Reading a Nanobody Interface, One Change at a Time

The target is pyridoxamine 5'-phosphate oxidase from Neolewinella agarilytica: MSVLTLGGEKLWKRGWELLKRGAVDKRHDFNLAVLCSVTASLHPRSRTLVLRKALEEEGELWCYTDKRSEKAEAVNAGRDTLSWTFWSPRHNIQFNGSGRSHWLGAEESQQLFAALPRHSRKAYATLSAPGSPAVEGDSGLPTDWKKRNLAATNYAADNFGVLITHLTEVEILFLSRDGHQRLSAKRQPFRTWEFQWLVP
The starting binder is a nanobody, numbered straight along its chain: QVQLQESGGGLVQAGGSLRLSCAGSGRTSSIYRMAWFRQAPGKEREFVSSIYTGEGYTVYRDSVKGRFTIARDNAANAVYLQMNSLKPEDTAVYYCAALDLSGTDYYWGQGTQVTVSS

Predicted structure:
């Protein structure tokens, strides 16, 4: 028997369980998120990226990204409120969260980069910035990429960064045959969340 | 592998100031965040402030903003909490905490008592 009257705290905990699992399991639906940023002309832009860490007590979500990317430009220019959207068809849950973002320090980011295997470094290894023109769908990687050992990929560290978003607003949508539920959570004084049910 | 030692607690009159210190030892090279928490008798432990050790990003509990300042002393490998305009409700055991890049759990210090008398 499915109980639609889950308290706001129970749905909140369920959403964070999925995030914590998604951060460590590549097959989990919450391993991937759509991240939204805003350009200088106030146009929304979005892309899919990998969730790398989810810290419930802190309200933090982490991603790795290329510091030359459009989302990085947005953060560096002060448009640092980012939105994360996760969808799980298996659990019928959408988790949307937004908040201010900042970079992890350079030394700490280099430690995380050093731990990456060669195949994971591709996203930061293109010779031109993400979004640059490319000929006939070229990947932008060095032509000898497949032959490079790990050390020969170290140049990609210069492009690597870690973005940390501190969530202040979250919505969790649960889809059910008996009626959908939409929970709003807004960050109050640190670690306190105010829950409010919304019309789906 | 990381050990944290707080100091600087004590008894102070309302309106006074204290400076807490937290020294880290052991394998500290991967610590990216240092924080202060506090716990009053009969209450749950609560966040006070944190600092990201590389870039210096800080977060404060609303009730202490403007009165407390967290700072890192790079030369001393230490984190400080300057507490000004202290109130009786600030009375608690204050704990230093640290997060490293590989883990999701805090390392905790032993705590230092702060008592604010009226």
């Amino acid at each position: 028997m499915s109980v639609l009257t889950l308290g706001g705290e129970k749905l909140w905990k369920r959403g964070w369980e999925l995030l914590k699992r998604g951060a460590v399991d590549k097959r989990h639906d919450f391993n991937l998120a759509v991240l939204c940023s805003v350009t200088a002309s106030l146009h929304p832009r979005s892309r899919t990226l990998v969730l790398r860490k989810a810290l419930e007590e802190e309200g933090e979500l982490w991603c790795y990204t290329d510091k030359r990317s459009e989302k990085a430009e947005a953060v560096n220019a002060g448009r640092d409120t980012l939105s994360w959207t996760f969808w799980s068809p298996r659990h019928n849950i959408q988790f949307n969260g937004s908040g201010r973002s900042h970079w992890l320090g350079a030394e700490e980011s280099q430690q995380l980069f050093a731990a990456l295997p060669r195949h994971s470094r591709k996203a930061y290894a293109t010779l031109s910035a993400p979004g640059s023109p490319a000929v006939e769908g070229d990947s932008g990687l060095p032509t000898d990429w497949k032959k490079r050992n790990l050390a020969a990929t170290n140049y990609a560290a210069d492009n690597f960064g870690v973005l940390i978003t501190h969530l202040t607003e979250v919505e969790i949508l649960f889809l059910s045959r008996d009626g959908h539920q939409r929970l709003s959570a807004k960050r109050q004084p640190f670690r306190t969340w105010e829950f409010q049910w919304l019309v789906p | 592998q990381v050990q944290l030692q707080e100091s600087g607690g004590g008894l102070v009159q309302a309106g006074g100031s204290l400076r807490l210190s937290c020294a880290g030892s052991g394998r500290t090279s991967s610590i990216y965040r240092m924080a202060w928490f506090r716990q009053a008798p009969g209450k749950e432990r609560e966040f006070v402030s944190s600092i990201y050790t590389g870039e210096g990003y800080t977060v404060y509990r609303d009730s202490v903003k403007g009165r407390f300042t967290i700072a890192r002393d790079n030369a001393a490998n230490a984190v400080y909490l300057q507490m000004n305009s202290l109130k009786p409700e600030d009375t608690a055991v204050y704990y230093c905490a640290a997060l490293d890049l590989s883990g999701t759990d805090y390392y905790w210090g032993q705590g230092t008592q702060v008592t604010v008398s009226s």
Both the structures and the binding effects described here are calculated; nobody has measured them, and whether any of these proteins really binds is unknown.

What happens when four residues of the binder's CDR2 loop change together, as Y52I/G54V/E55R/Y57P? In the parent sequence, Tyr52 hydrogen-bonds to the target's Glu60 and packs on His102, Ile164 and His166. Gly54 offers a backbone hydrogen bond to Glu108, Glu55 bonds to His102 and to the backbone of Gly105, and Tyr57 packs on His102 and His166. The mutant is predicted to bind far more weakly, so the parent sequence stays. The model finds no reliable pose, leaving the new contacts unknown. Losing two aromatic rings beside the histidines may contribute, but four edits at once can't be separated.

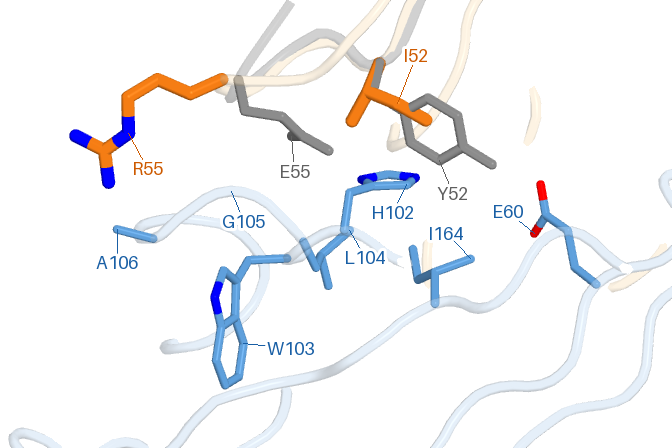
The edits Y52I and E55R, with old side chains gray, new ones orange and target residues blue, including Glu60, His102, Leu104 and Ile164; the mutant is laid onto the earlier pose. Dashes in these pictures mark polar contacts in a single prediction; the description keeps to bonds found in a majority of the models.

What if only the glycine in that loop changes, as G54L? Gly54 has no side chain, and its one listed contact is the backbone hydrogen bond to the target's Glu108. This single edit falls far behind in the prediction and is not kept. No dependable pose emerges, so the contacts can't say why leucine fares so badly here.

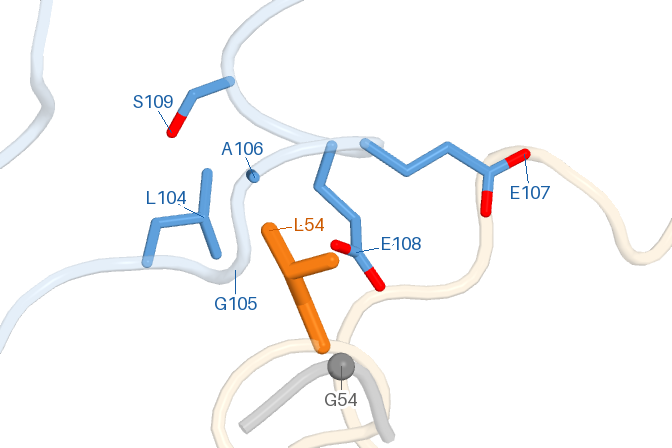
The edit G54L near the target's Leu104, Gly105, Glu107 and Glu108, laid onto the earlier pose.

Can a positive charge replace an aromatic ring in CDR3, as in Y106K? Tyr106 hydrogen-bonds to the target's Glu58. The mutant comes out ahead in the prediction and becomes the new parent sequence. Lys106 now forms salt bridges with both Glu57 and Glu58. A likely reason is charge: lysine is positive and faces two acids. The gain comes even though Gly54's backbone bond to Glu108 disappears from the model.

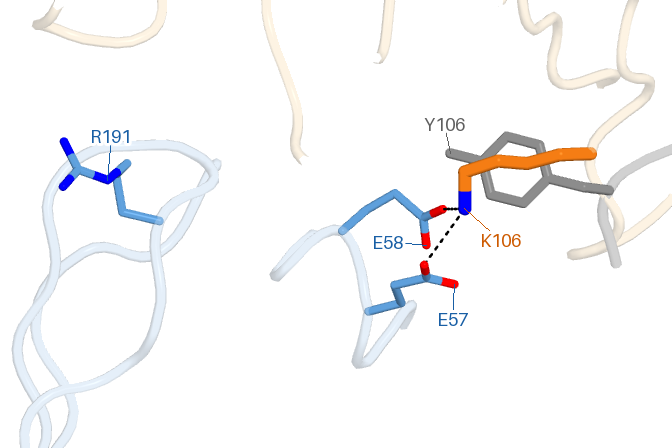
The edit Y106K beside the target's Glu57, Glu58 and Arg191.

How does the binder respond to edits in all three loops, S29T/Y32E/Y52R/L99Y? In CDR1, Ser29 gives a backbone hydrogen bond to the target's Gln111, while Tyr32 bonds to Glu60 and packs on Trp62 and Leu104. In CDR2, Tyr52 also bonds to Glu60 and packs on it, His102 and Phe190. In CDR3, Leu99 packs on Glu58. In silico the mutant greatly underperforms the parent sequence, which is retained. No trustworthy pose is available. Y32E puts an acid where a tyrosine met Glu60, so repulsion is plausible, though no edit is isolated.

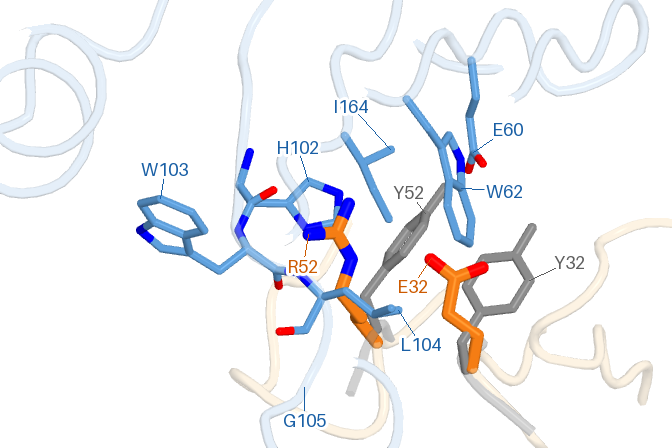
The edits Y32E and Y52R near the target's Glu60, Trp62, His102 and Leu104, laid onto the earlier pose.

What does a small polar side chain do at position 54, as in G54T? By now Gly54 only grazes the target's Trp103, Leu104 and Gly105. The mutant is predicted to bind more tightly, and threonine is carried forward. Thr54 hydrogen-bonds to Glu108 and packs on Gly105 and Glu107. Nearby, the binder's Glu55 regains its bond to His102. The probable benefit is a compact side chain that can hydrogen-bond to an acid, something glycine lacks.

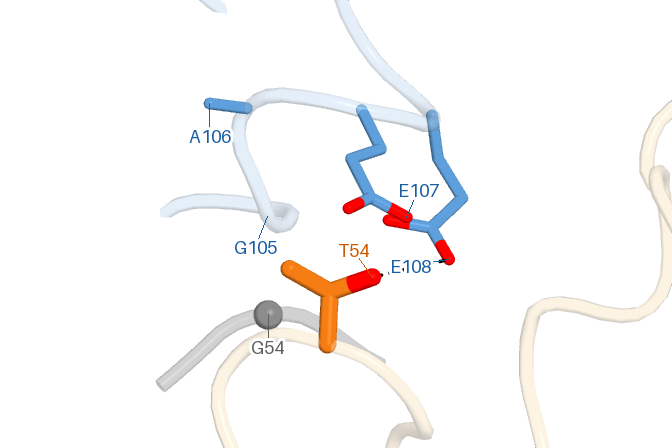
The edit G54T by the target's Gly105, Ala106, Glu107 and Glu108, with the old binder laid onto the new pose.

Does Tyr52 need its hydroxyl? The edit Y52F removes that group and keeps the ring. In the parent sequence, Tyr52 hydrogen-bonds to the target's Glu60 and packs on His102, Ile164 and His166. The answer is a large predicted loss of binding, and tyrosine stays. The model settles on no clear pose, but phenylalanine can't hydrogen-bond to Glu60, which probably matters here.

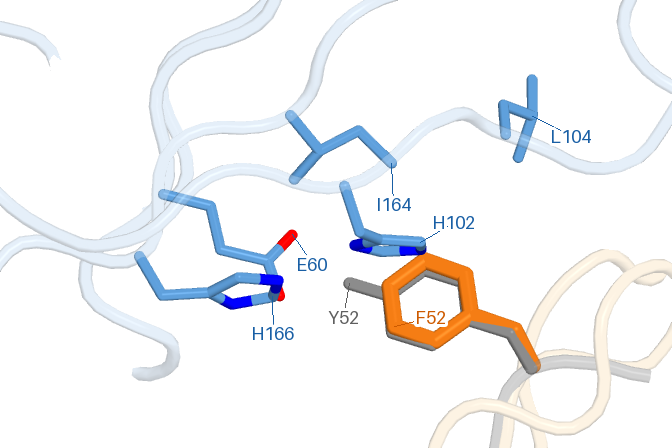
The edit Y52F near the target's Glu60, His102, Ile164 and His166, laid onto the earlier pose.

Would an amide serve better than a hydroxyl in CDR3, as in T104N? Thr104 packs on the target's Leu55. The prediction hardly moves, and the parent sequence keeps its threonine. Asn104 packs on Leu55 just as Thr104 did, while Thr54 loses its packing on Glu107. With the main contact unchanged, a flat result is unsurprising.

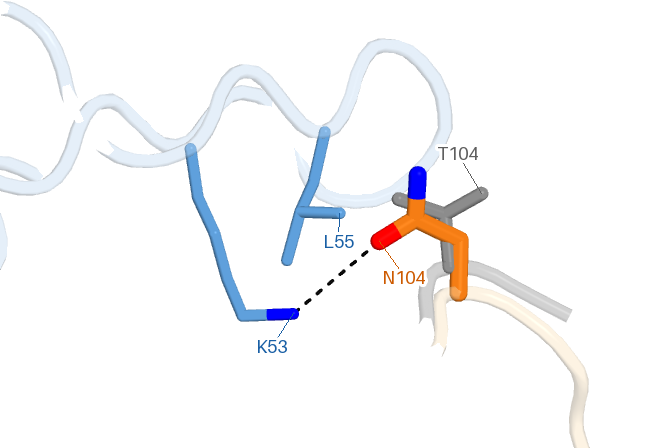
The edit T104N next to the target's Lys53 and Leu55.

What if that same edit comes with three others, as T53W/E55S/G103S/T104N? In CDR2, Thr53 hydrogen-bonds to the target's Glu108; Glu55 bonds to His102 and to the backbone of Gly105, but also sits near Glu108, a like charge. In CDR3, Gly103 gives a backbone hydrogen bond to Lys53, and Thr104 packs on Leu55. The mutant outperforms the parent sequence in silico, so all four edits are kept. Trp53 and Ser55 make only light contact, Ser103 keeps the backbone bond, and Asn104 adds a hydrogen bond to Lys53. Relief of the repulsion between Glu55 and Glu108 may help, but the four contributions can't be told apart.

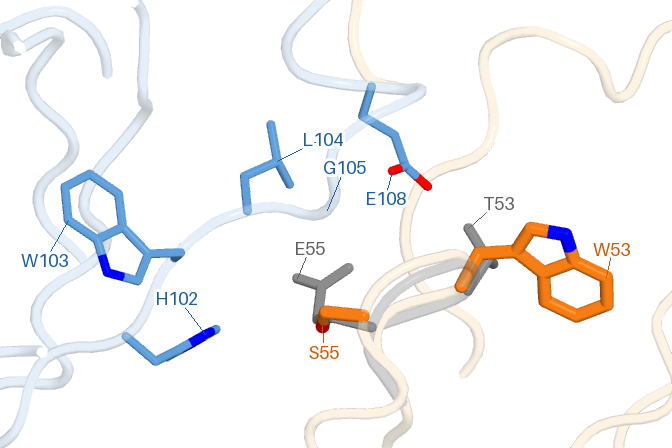
The edits T53W and E55S near the target's His102, Trp103, Leu104, Gly105 and Glu108.

Can position 57 do without an aromatic ring, as in Y57T? In CDR2, Tyr57 packs on the target's His102. The mutant is predicted to bind more weakly, and the edit is dropped. Thr57 has no lasting contact with the target, and neighboring Tyr52 loses its bond to Glu60 and its packing on both histidines. New salt bridges from the binder's Glu44 and Arg45 don't make up for this. The missing ring is a likely cause.

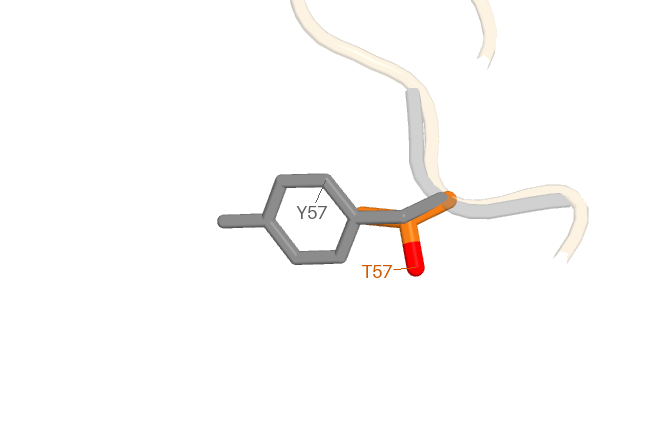
The edit Y57T, with the old binder laid onto the new pose and no target residue close enough to be drawn.

What becomes of the interface under Y52N/T54Q/Y57H/S103Y? Tyr52 now hydrogen-bonds to the target's Glu60 and His166 and packs on His102 and Ile164. Thr54 bonds to Glu108 and packs on Gly105 and Glu107, Tyr57 packs on His102, and Ser103 gives its backbone bond to Lys53. This mutant comes out far behind in the prediction, and the parent sequence is unchanged. Its pose is too uncertain to read. Replacing Tyr52 removes a large ring from a crowded contact, a possible factor among four.

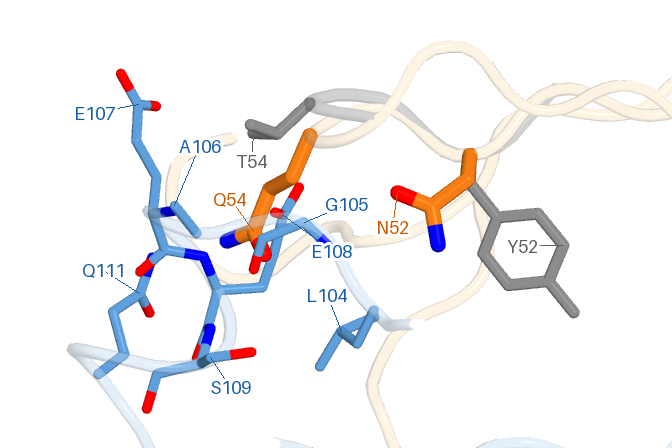
The edits Y52N and T54Q near the target's Leu104, Gly105, Glu107, Glu108 and Gln111, laid onto the earlier pose.

And Y52N alone? The starting contacts are the same: Tyr52 bonds to the target's Glu60 and His166 and packs on His102 and Ile164. Predicted binding again weakens greatly, and tyrosine remains. This time there is a pose to read: Asn52 keeps only a hydrogen bond to His102, while the binder's Arg45 gains a salt bridge with Glu57. Asparagine is polar but small and lacks a ring, so it probably can't replace the packing.

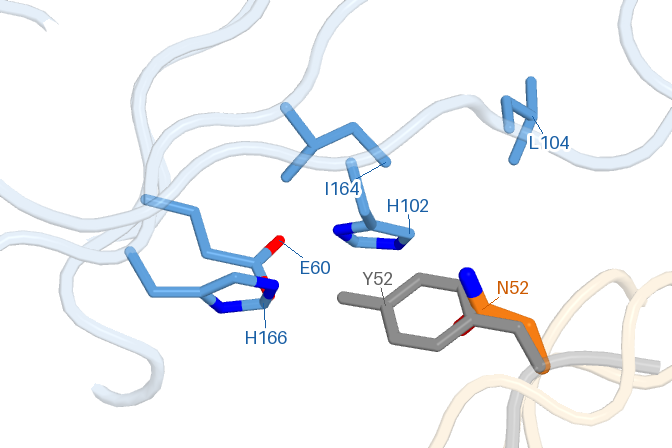
The edit Y52N near the target's Glu60, His102, Leu104, Ile164 and His166.

Can plain hydrophobic side chains serve in CDR1 and CDR3, as Y32I/L99M? Tyr32 packs on the target's Trp62, Leu104 and Glu108, and Leu99 packs on Glu58. The mutant underperforms in silico, and neither edit is carried forward. Ile32 still packs on Trp62 and Glu108 but loses Leu104, while Met99 moves to Leu55. Ser103 also loses its backbone bond to Lys53. The smaller reach of isoleucine may play a part, though the pair is not separated.

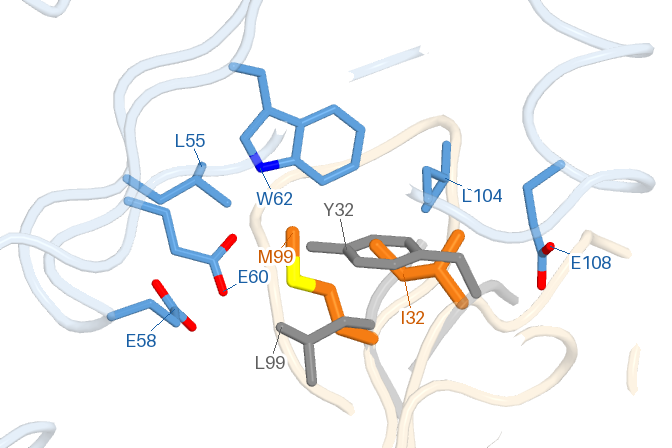
The edits Y32I and L99M near the target's Leu55, Glu58, Trp62, Leu104 and Glu108.

What follows from I31L/S55L/D100E/K106S, spread over three loops? Ile31 just reaches the target's Glu108, Ser55 lies lightly by Trp103 and Gly105, and Asp100 skims Lys53. Lys106 does more, with salt bridges to Glu57 and Glu58. The prediction drops sharply, and the parent sequence holds. No firm pose is found. Serine carries no charge to pair with the two acids, which could explain part of the loss, but the other edits may share in it.

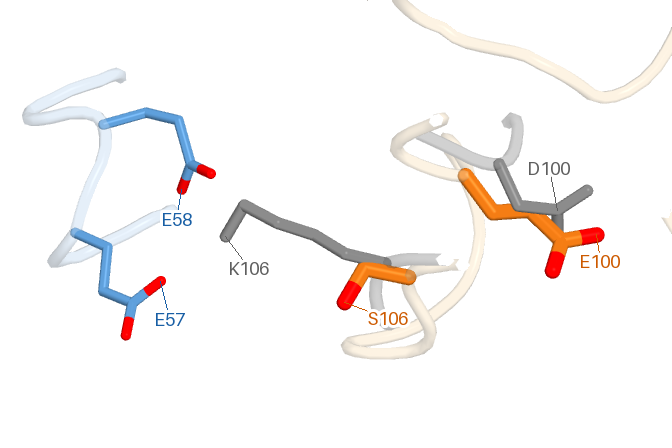
The edits D100E and K106S near the target's Glu57 and Glu58, laid onto the earlier pose.

How does an acid behave at position 52, as in Y52D? Tyr52 hydrogen-bonds to the target's Glu60 and His166 and packs on His102 and Ile164. The mutant is predicted to bind much more weakly, so the edit is set aside. The pose is unreliable, but aspartate loses the ring and brings a negative charge toward Glu60, a likely double cost.

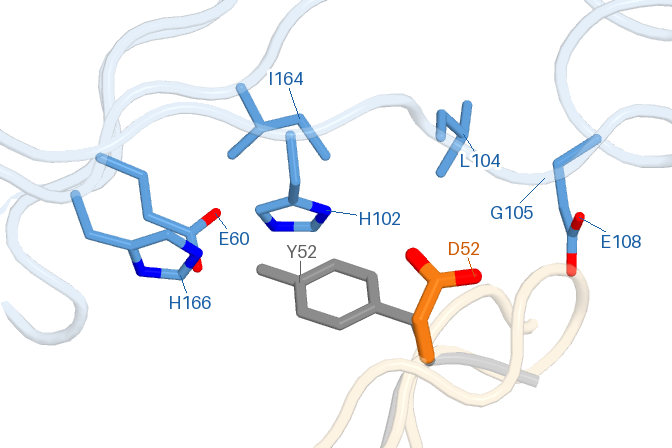
The edit Y52D near the target's Glu60, His102, Glu108, Ile164 and His166, laid onto the earlier pose.

Can a greasy residue at 54 be paired with a charged one at 99, as T54I/L99K? Thr54 hydrogen-bonds to the target's Glu108 through both backbone and side chain and packs on Gly105 and Glu107. Leu99 packs on Glu58. The outcome is close to level, and the parent sequence is kept. Ile54 retains the backbone bond and the packing, while Lys99 forms a salt bridge with Glu58. The new charge pair may offset the lost side-chain bond, but only the two edits together were modelled.

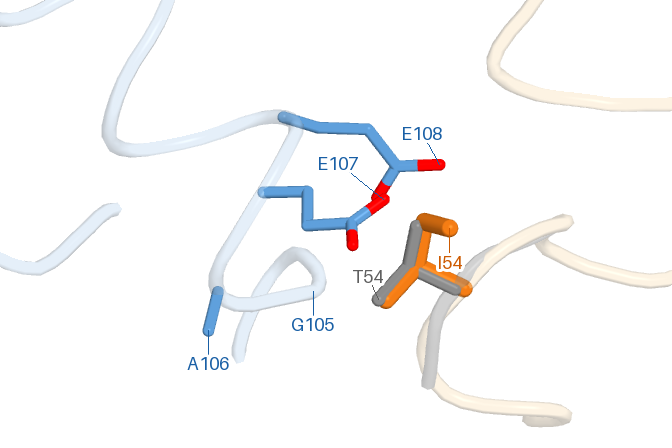
The edit T54I by the target's Gly105, Ala106, Glu107 and Glu108.

Does Asn104 matter now that its neighbors have changed? The edit N104T puts back the original threonine. Asn104 hydrogen-bonds to the target's Lys53 and packs on Leu55. The mutant falls far behind in the prediction, and asparagine stays. No solid pose supports a detailed account; losing the bond to Lys53 is one possible reason. The earlier swap from threonine to asparagine made little difference, so the effect seems to depend on the surrounding sequence.

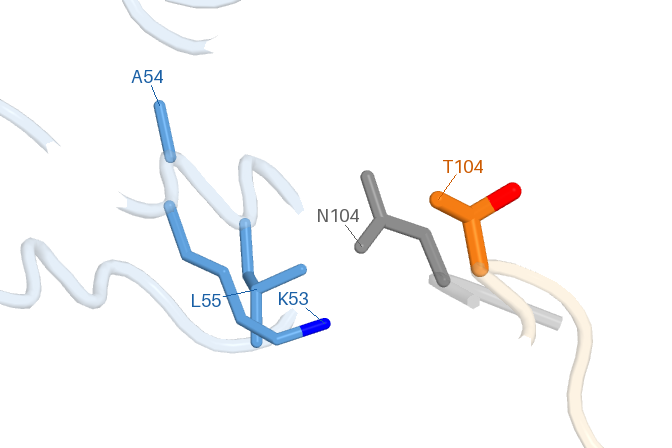
The edit N104T beside the target's Lys53, Ala54 and Leu55, laid onto the earlier pose.

What if a positive charge leaves CDR1 while another enters CDR3, as R33W/L99R? Arg33 forms a salt bridge with the target's Glu60, and Leu99 packs on Glu58. The mutant comes out ahead in the prediction, and both edits join the parent sequence. Trp33 only brushes Glu58, while Arg99 forms a salt bridge with Glu58 and packs on Leu55. Arginine's charge and length suit that pair of contacts, a plausible source of the gain, but the role of Trp33 is not isolated.

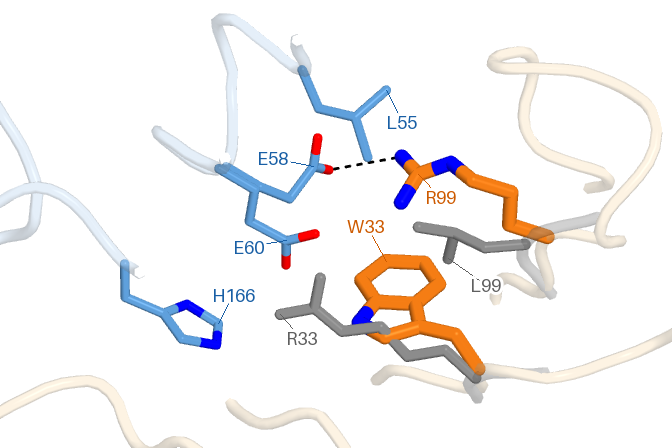
The edits R33W and L99R near the target's Leu55, Glu58, Glu60 and His166.

Does Tyr57 need its hydroxyl, or only its ring? The edit Y57F tests this where Tyr57 packs on the target's His102. Predicted binding is essentially unchanged, and the parent sequence keeps tyrosine. Phe57 packs on His102 as before, which suggests that the ring does most of the work.

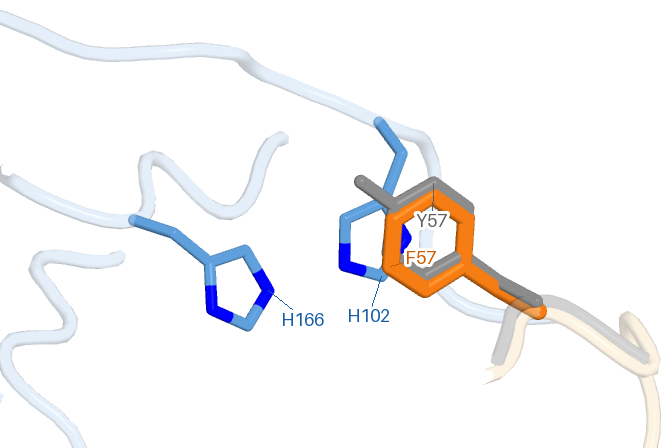
The edit Y57F near the target's His102 and His166.

The overall best is therefore the parent sequence that includes R33W/L99R. It carries eight edits, R33W/T53W/G54T/E55S/L99R/G103S/T104N/Y106K, and is predicted to bind far more tightly than the starting nanobody.
The best design: QVQLQESGGGLVQAGGSLRLSCAGSGRTSSIYWMAWFRQAPGKEREFVSSIYWTSGYTVYRDSVKGRFTIARDNAANAVYLQMNSLKPEDTAVYYCAARDLSSNDKYWGQGTQVTVSS

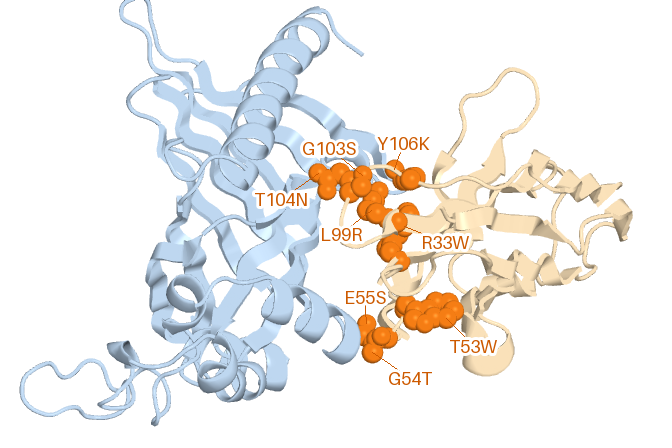
The whole complex of the best design, with the target pale blue, the binder pale orange and the side chains that differ from the start shown as orange spheres.

What does this target want from a binder? The predictions favor keeping Tyr52 above all. Removing only its hydroxyl, or replacing it with asparagine or aspartate, costs a great deal, so both ring and hydroxyl seem to be needed beside the target's Glu60, His102, Ile164 and His166. At position 57 they favor an aromatic ring against His102; phenylalanine does as well as tyrosine, and threonine does worse.

The target's acids, Glu57, Glu58, Glu60, Glu107 and Glu108, favor positive or hydrogen-bonding partners. Lysine at 106 is the clearest case, improving the prediction on its own. Arginine at 99 also pairs with Glu58, though it was modelled only alongside R33W, and lysine there came with no net gain when paired with T54I. At 54, threonine beats glycine and leucine fares badly, yet isoleucine is tolerated beside L99K, so hydrophobicity alone doesn't decide that position.

Near Lys53 and Leu55, asparagine at 104 is favored in the later sequence, though not clearly in the earlier one. Tyr32 and Leu101 also hold broad contacts around Trp62; replacing Tyr32 goes badly, but only in combinations, and Leu101 was never changed. The main things to avoid are losing the rings at 52 and 57 and placing new acids near the target's glutamates.